An antibody Fv against transcription elongation factor 1 homolog

The surface that this antibody covered on transcription elongation factor 1 homolog comprised a stretch of beta strands, two cysteine-bearing loops and the side of a helix.

Target sequence: MGKRKSRAKPPPKKRMDKLDTVFSCPFCNHGSSVECRIDMKNLIGEATCRICQETFSTTITALSEPIDIYSEWIDECEKVNNLDDDAA

Starting design: VH: QVQLVQSGAEVKKPGASVKVSCKAFGYTFTDHPIHWVRQAPGQGLEWVGWIVPEYDITRYAQKFQGRVTMTRDTSISTAYMELSRLRSDDTAVYYCARLVGIGEPRFDSWGQGTMVTVSS VL: DIQMTQSPSSVSASVGDRVTIACQASQYIFTHLNWYQQRPGKAPQLLIYAASTLHSGVPSRFSGSGSGTDFTLTINSLQPEDFATYYCQQYNLSPRTFGGGTKLEIK

Predicted starting complex, target first:
Amino acid sequence: MGKRKSRAKPPPKKRMDKLDTVFSCPFCNHGSSVECRIDMKNLIGEATCRICQETFSTTITALSEPIDIYSEWIDECEKVNNLDDDAA
Amino acid sequence: QVQLVQSGAEVKKPGASVKVSCKAFGYTFTDHPIHWVRQAPGQGLEWVGWIVPEYDITRYAQKFQGRVTMTRDTSISTAYMELSRLRSDDTAVYYCARLVGIGEPRFDSWGQGTMVTVSS
Amino acid sequence: DIQMTQSPSSVSASVGDRVTIACQASQYIFTHLNWYQQRPGKAPQLLIYAASTLHSGVPSRFSGSGSGTDFTLTINSLQPEDFATYYCQQYNLSPRTFGGGTKLEIK
Repeated sequence: MGKRKSRAKPPPKKRMDKLDTVFSCPFCNHGSSVECRIDMKNLIGEATCRICQETFSTTITALSEPIDIYSEWIDECEKVNNLDDDAA
Repeated sequence: QVQLVQSGAEVKKPGASVKVSCKAFGYTFTDHPIHWVRQAPGQGLEWVGWIVPEYDITRYAQKFQGRVTMTRDTSISTAYMELSRLRSDDTAVYYCARLVGIGEPRFDSWGQGTMVTVSS
Repeated sequence: DIQMTQSPSSVSASVGDRVTIACQASQYIFTHLNWYQQRPGKAPQLLIYAASTLHSGVPSRFSGSGSGTDFTLTINSLQPEDFATYYCQQYNLSPRTFGGGTKLEIK
């Protein structure tokens, strides 16, 4: 599912703040537990579960949104931690 | 003040199970995940899994999936790790550790370790 | 899984020396790295978190630095109680993984 917007939107006003926790944690499945944080100064996005405290960071662009960070986290979990359908 | 106290050493035969306890003192037990980490003699640290005591949610490292069960009793602030179908290469010191620091997670308190020896 | 490689695997040094221990991640982990000290026969203890932040009560002779894939733990003016094994640990992507350890032997 990793639906993603291309990076067409200007960045939010910098600031690491707590937004609504509308995402479910891929590790503990607790709903509304994932907080995404965007640091525009360093171009780092971070997703963290407030329940199990699993976390993920990734490089972002000026157009990145919280859903993009969360989607990358989900994709990385499948790629690194889960078996895939074959390969390796 | 924060302290994690584990149960004593165990000697088991292959095929048996072991259950290690980890009692928490000096903080609200349900506020923080408990991780289990083991260390075979002369070896490094290996993550086994975690439990979130508030919701009884667990996650295990893939190599232990199907053999490990983590539980807790919040009334006595105690976490447990049970490992079944023991093999000689499960011989290790098993540690519980408290995870703190949302956004900068770290193990700020560890139990003293429980030696589990599996031998015939 | 993200592999963490520590070097050297062991080092011998004298009291008062400056010692540097390296940790390398198999992929970019930003500053999502902790350092633990394990004295012989004891549980690990947190030294440094977020690559460079000293945990409460840790002597200032310990410092951490680095970002991305290359990280360093430095002990300035080695003391006898610093005889231990040091582990780095990443938390950028689950599962959390530890380096293989660096054993510091004090002559």

Numbering runs sequentially along each chain and follows no antibody scheme. At the outset, VH lay mainly against the target loops carrying F27, C28, I51 and C52. Both VH and VL met the target strand from Q53 to T58, and VL also reached the helix at E76 and V80. All structures and outcomes here are computed predictions, with no measurements behind them.

The first mutant swapped N to Q at position 92 of VL. For the binder in complex with the target, this was predicted to enhance affinity. N92 had only grazed the target strand, whereas Q92 packed against S57 and hydrogen-bonded to its backbone. The extra methylene probably brought the amide within reach. Although VL L93 lost its contact with target E76, the swap was kept.

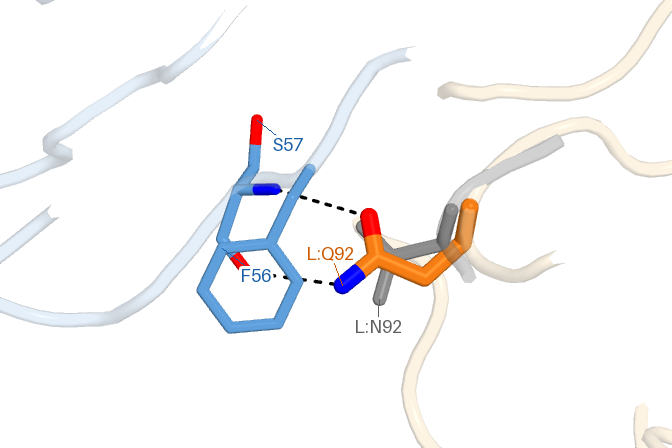
N to Q at VL position 92, with the old side chain in gray, the new one in orange and target F56 and S57 in blue. The close-ups each come from a single predicted structure, whose polar contacts are dashed; the text counts only contacts that most of the models share.

The next swap was V to M at position 52 of VH. Its predicted effect on binding was negative. Valine had rested against both I51 and C52 of the target, while methionine touched only I51. A compact, branched side chain seemed to fit this loop better than a long, flexible one, and valine stayed.

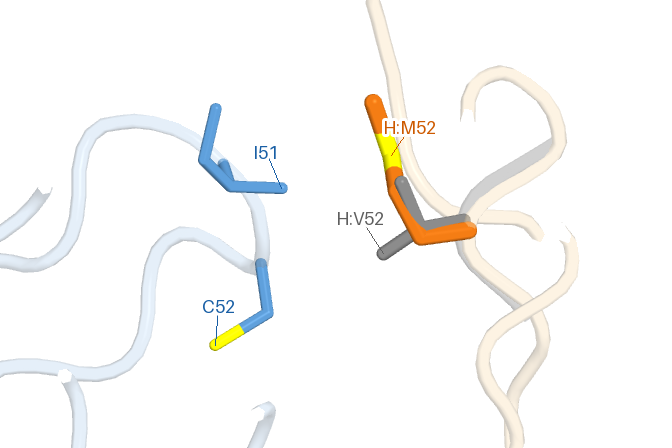
V to M at VH position 52, beside target I51 and C52.

In VL, H to Y at position 32 decreased binding, according to the structural model. Tyrosine preserved the hydrogen bond and packing with target S57 and added contact with E46. However, VH P33 lost target Q53, and VH P105 lost target T55. The larger ring may have shifted how VH sat on the strand, and the swap was dropped.

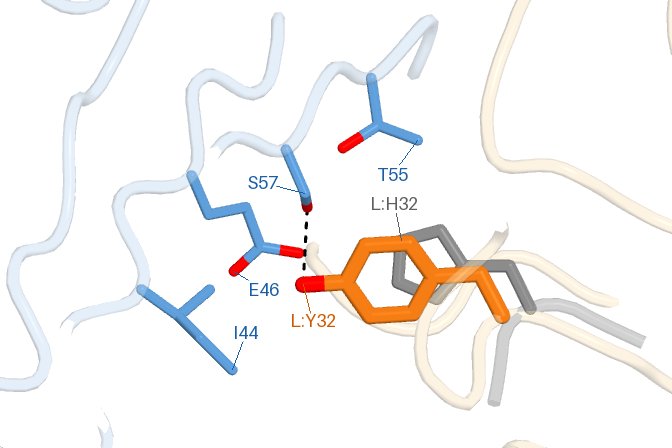
H to Y at VL position 32, with target I44, E46, T55 and S57.

The mutant with S to G at position 94 of VL was predicted to gain affinity. Serine had leaned on target F27, which glycine scarcely reached, but the neighboring VL L93 now packed against target E76 and V80. Removing the side chain plausibly gave the loop room or flexibility to settle against the helix. Glycine was carried forward.

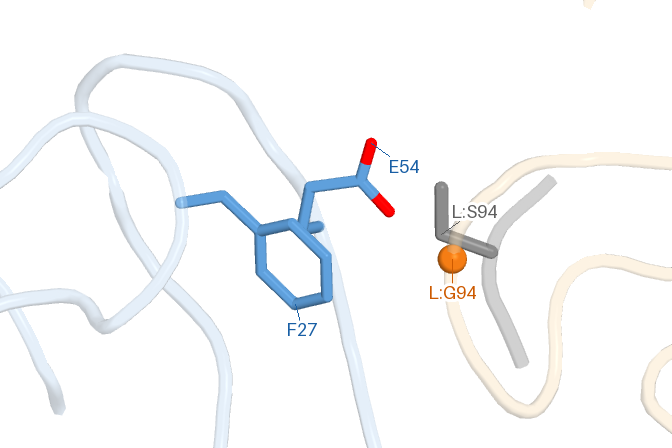
S to G at VL position 94, near target F27 and E54.

With P to R at position 105 of VH and R to Y at position 96 of VL, the binder was expected to grip the target far worse. Both new residues hydrogen-bonded to the backbone of target Q53, but the salt bridge from VL R96 to target E54 gave way to simple packing. Target T55 lost its contacts with VH position 105 and VL Y91, and target Q53 lost those with VH L99 and I102. The disturbed packing along the strand may explain the result, though neither swap could be blamed alone. Both were discarded.

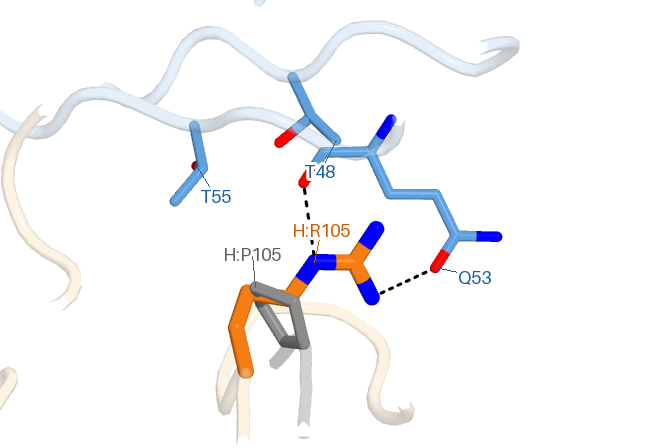
P to R at VH position 105, with target T48, Q53 and T55.

Another mutant combined L to I at position 93 and G to Y at position 94, both in VL. In the modelled complex, this was an affinity-reducing change. I93 held on to target F56 and E76 but lost V80. Y94 packed against target F27, and VH Q62 reached target D84, yet these additions apparently did not make up for a poorer fit of the loop. The best design so far was unchanged.

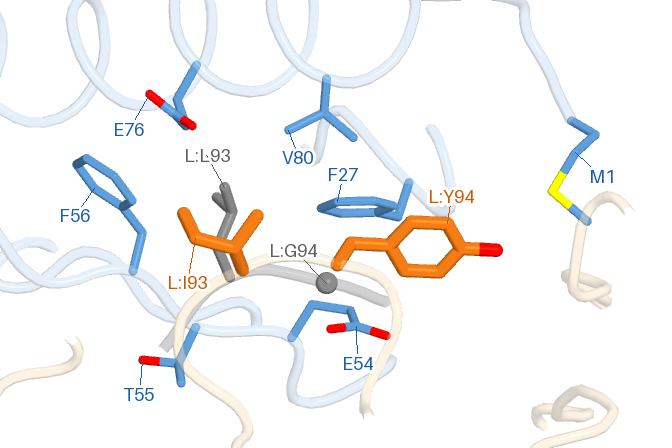
L to I at VL position 93 and G to Y at VL position 94, with target residues including F27, F56, E76 and V80.

Next, R to H at position 59 of VH accompanied G to N at position 94 of VL. The computed effect on binding was about neutral. Histidine still touched target F27 but lacked arginine's hydrogen bonds to the backbone of P26 and F27. N94 packed against target F27 and hydrogen-bonded to E54, which also gained contact with VH W50. Meanwhile, VL Q92 and L93 lost packing on target S57 and V80, respectively. Gains and losses may have cancelled, and neither swap was adopted.

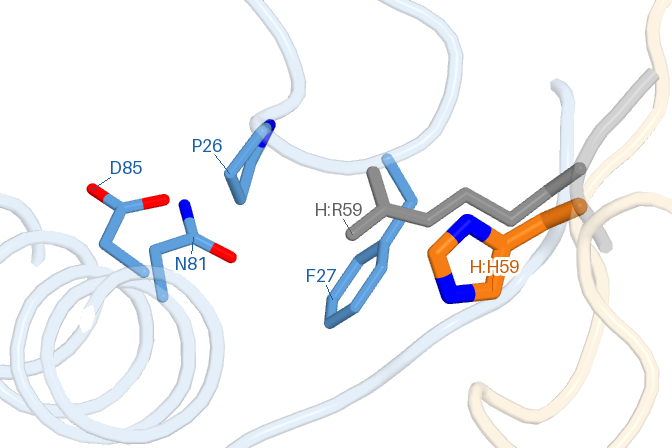
R to H at VH position 59, with target P26, F27, N81 and D85.

According to the structural model, R to W at position 96 of VL increased binding. Arginine had formed a salt bridge with target E54 and a hydrogen bond to the backbone of Q53. Tryptophan instead packed against E54 and hydrogen-bonded to it. An indole offers a broad face as well as a donor, which may have served this glutamate better than an opposite charge. W96 joined Q92 and G94 in the VL of the best design so far.

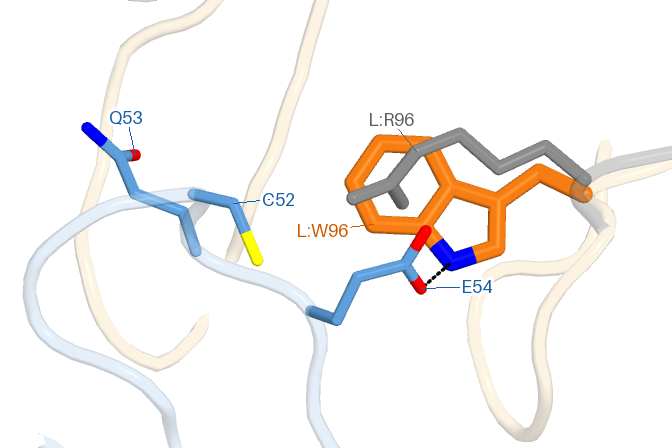
R to W at VL position 96, beside target C52, Q53 and E54.

The mutant carrying Y to W at position 55 of VH and Q to Y at position 27 of VL roughly kept its predicted affinity. W55 covered target H30 and I51, as tyrosine had. VL Y27 hydrogen-bonded to target E76, which glutamine had only brushed, and packed against V80. The backbone of VL D1 also gained hydrogen bonds to target V80, N81 and D84. Perhaps offsetting this, VH P33 lost target Q53 and VH W50 lost its hydrogen bond to target E54. The pair was set aside.

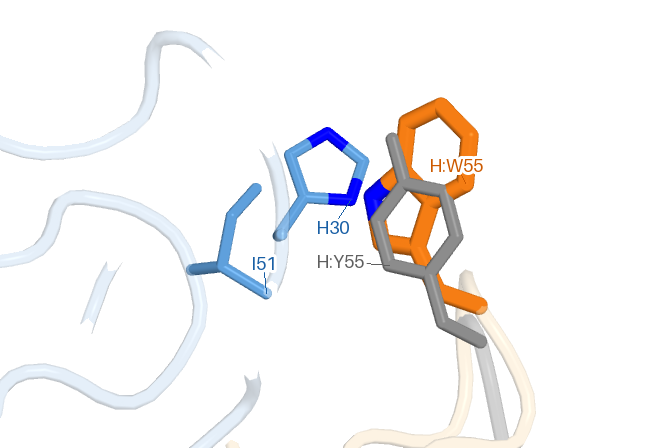
Y to W at VH position 55, beside target H30 and I51.

With P to Y at position 33 of VH and Q to L at position 92 of VL, the modelled grip on the target was far worse. Proline had lain against target C52 and Q53, and glutamine had bonded to the backbone of target S57. The mutant could not be placed reliably on the target, so no new contacts were available to explain the result. Leucine cannot make that side-chain hydrogen bond, and tyrosine may have crowded the loop, but their shares were unknown. Neither was kept.

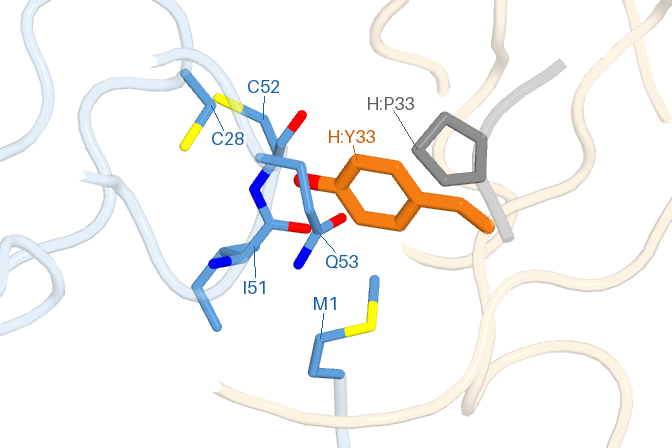
P to Y at VH position 33, with target residues including C28, I51, C52 and Q53.

The swap of V to Y at position 52 of VH was computed to be a strongly affinity-reducing change. Like methionine, tyrosine touched target I51 but lost C52. In addition, VH P33 came away from target C52 and Q53, and VH W50 from target F27. The ring was probably too large to let its neighbors sit close, and valine again stayed.

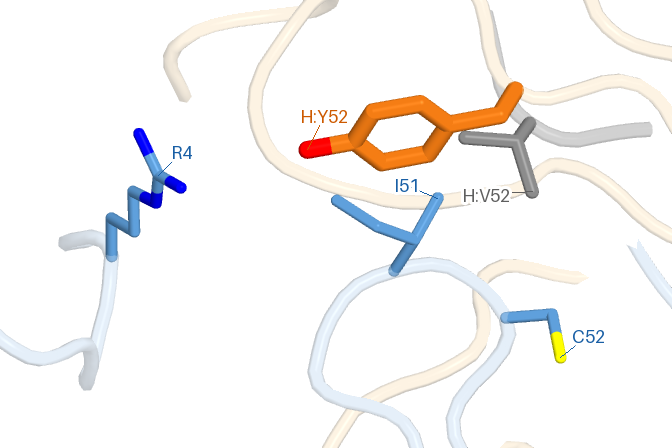
V to Y at VH position 52, with target R4, I51 and C52.

A further mutant paired H to Q at position 32 of VH with H to K at position 32 of VL. The predicted effect on binding was positive. VH Q32 hydrogen-bonded to target Q53, which histidine had hardly reached. VL K32 preserved the packing and hydrogen bond at target S57, adding a hydrogen bond to T55 and a salt bridge with E46. VL W96 also gained packing on target Q53. Slender polar side chains seemed to suit these polar strands, although the credit could not be divided. Both swaps were carried forward.

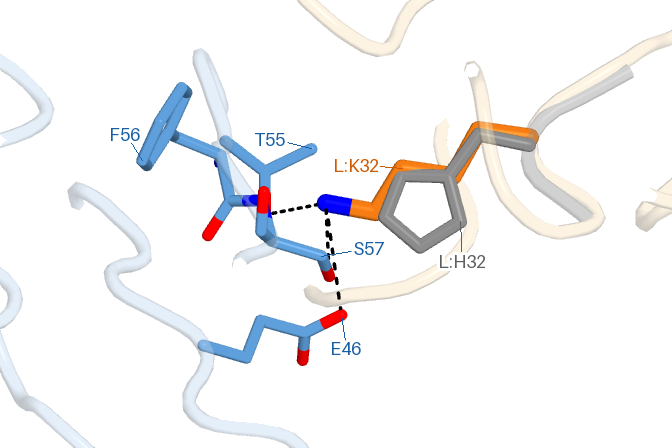
H to K at VL position 32, with target E46, T55, F56 and S57.

In VH, V to Y at position 52 together with V to T at position 100 decreased binding in the model. Y52 again reached target I51 without C52, while VH W50 lost target F27 and VH R59 lost its bond to the backbone of target P26. T100, like valine, merely skimmed target Q53. The earlier single swap made tyrosine the likelier cause, and the pair was dropped.

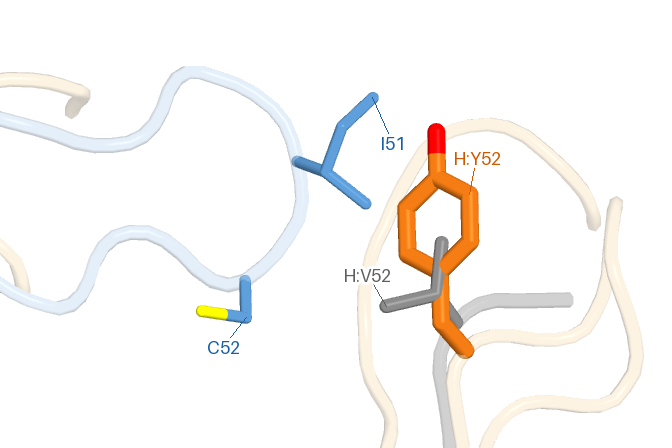
V to Y at VH position 52, beside target I51 and C52.

The mutant with G to L at position 94 of VL was predicted to lose a great deal of affinity. Leucine packed against target F27 and E54, where glycine had made little contact. However, VH R59 lost its hydrogen bond to the backbone of target F27, and VL Q92 its packing on target S57. Hydrophobic bulk here probably displaced more useful contacts, so glycine remained.

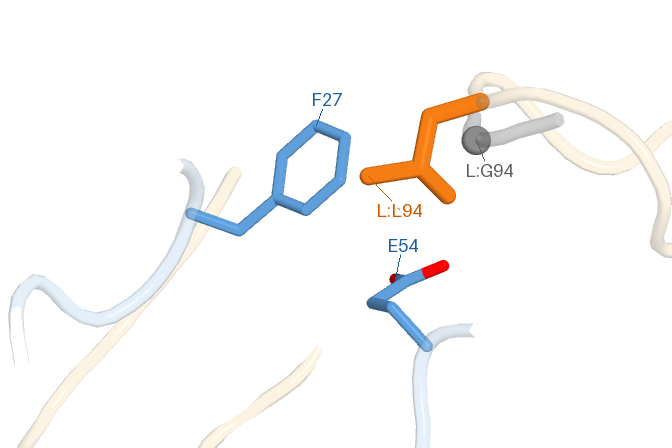
G to L at VL position 94, near target F27 and E54.

With L to Y at position 93 of VL, the binder was expected to hold the target far less well. Leucine had spanned target F56 and E76, whereas tyrosine met only E76, and VH R59 lost its bond to the backbone of target P26. The rigid ring apparently fitted poorly between strand and helix, and leucine was retained.

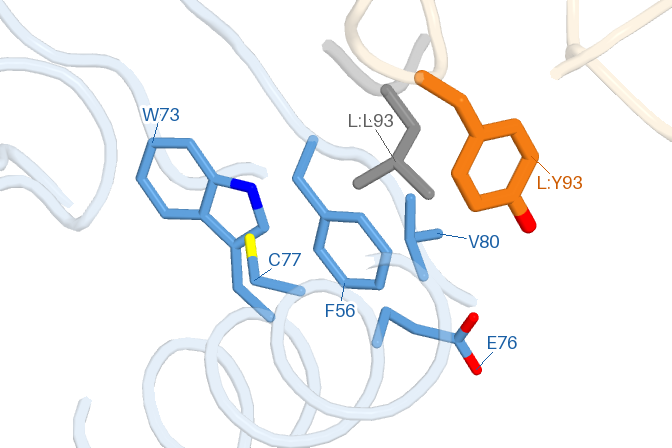
L to Y at VL position 93, with target F56, W73, E76, C77 and V80.

The best design overall carried H to Q at position 32 of VH and, in VL, H to K at position 32, N to Q at position 92, S to G at position 94 and R to W at position 96. It was predicted to bind far better than the starting design, and its interface was modelled with confidence.

Final design: VH: QVQLVQSGAEVKKPGASVKVSCKAFGYTFTDQPIHWVRQAPGQGLEWVGWIVPEYDITRYAQKFQGRVTMTRDTSISTAYMELSRLRSDDTAVYYCARLVGIGEPRFDSWGQGTMVTVSS VL: DIQMTQSPSSVSASVGDRVTIACQASQYIFTKLNWYQQRPGKAPQLLIYAASTLHSGVPSRFSGSGSGTDFTLTINSLQPEDFATYYCQQYQLGPWTFGGGTKLEIK

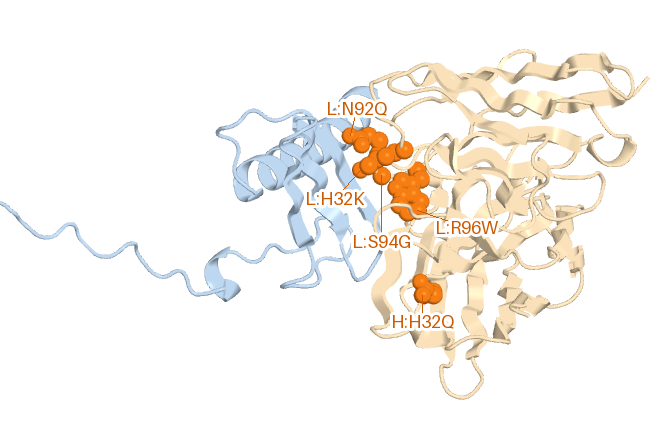
The whole final complex, with the target in pale blue, the binder in pale orange and the side chains that differ from the start as orange spheres.

Along the target's strands, the predictions favored hydrogen-bonding side chains with enough reach: VL Q92 for the backbone of S57, the aromatic VL W96 for E54 and, as a pair, VH Q32 for Q53 and VL K32 for E46, T55 and S57. They favored aliphatic residues of modest size at VH V52, against target I51 and C52, and at VL L93, against target F56 and E76, with glycine next door at VL position 94. Around these, VH P33, W50, Y55, I57 and R59 held the target's loops, while VH L99, I102 and P105 and VL F30 and Y91 covered its strands. The swaps to avoid were methionine or tyrosine at VH position 52, tyrosine at VL position 32 or 93, and hydrophobic bulk at VL position 94. On this surface, a new contact was seldom predicted to help when it cost the binder its existing hold on the loops or strands.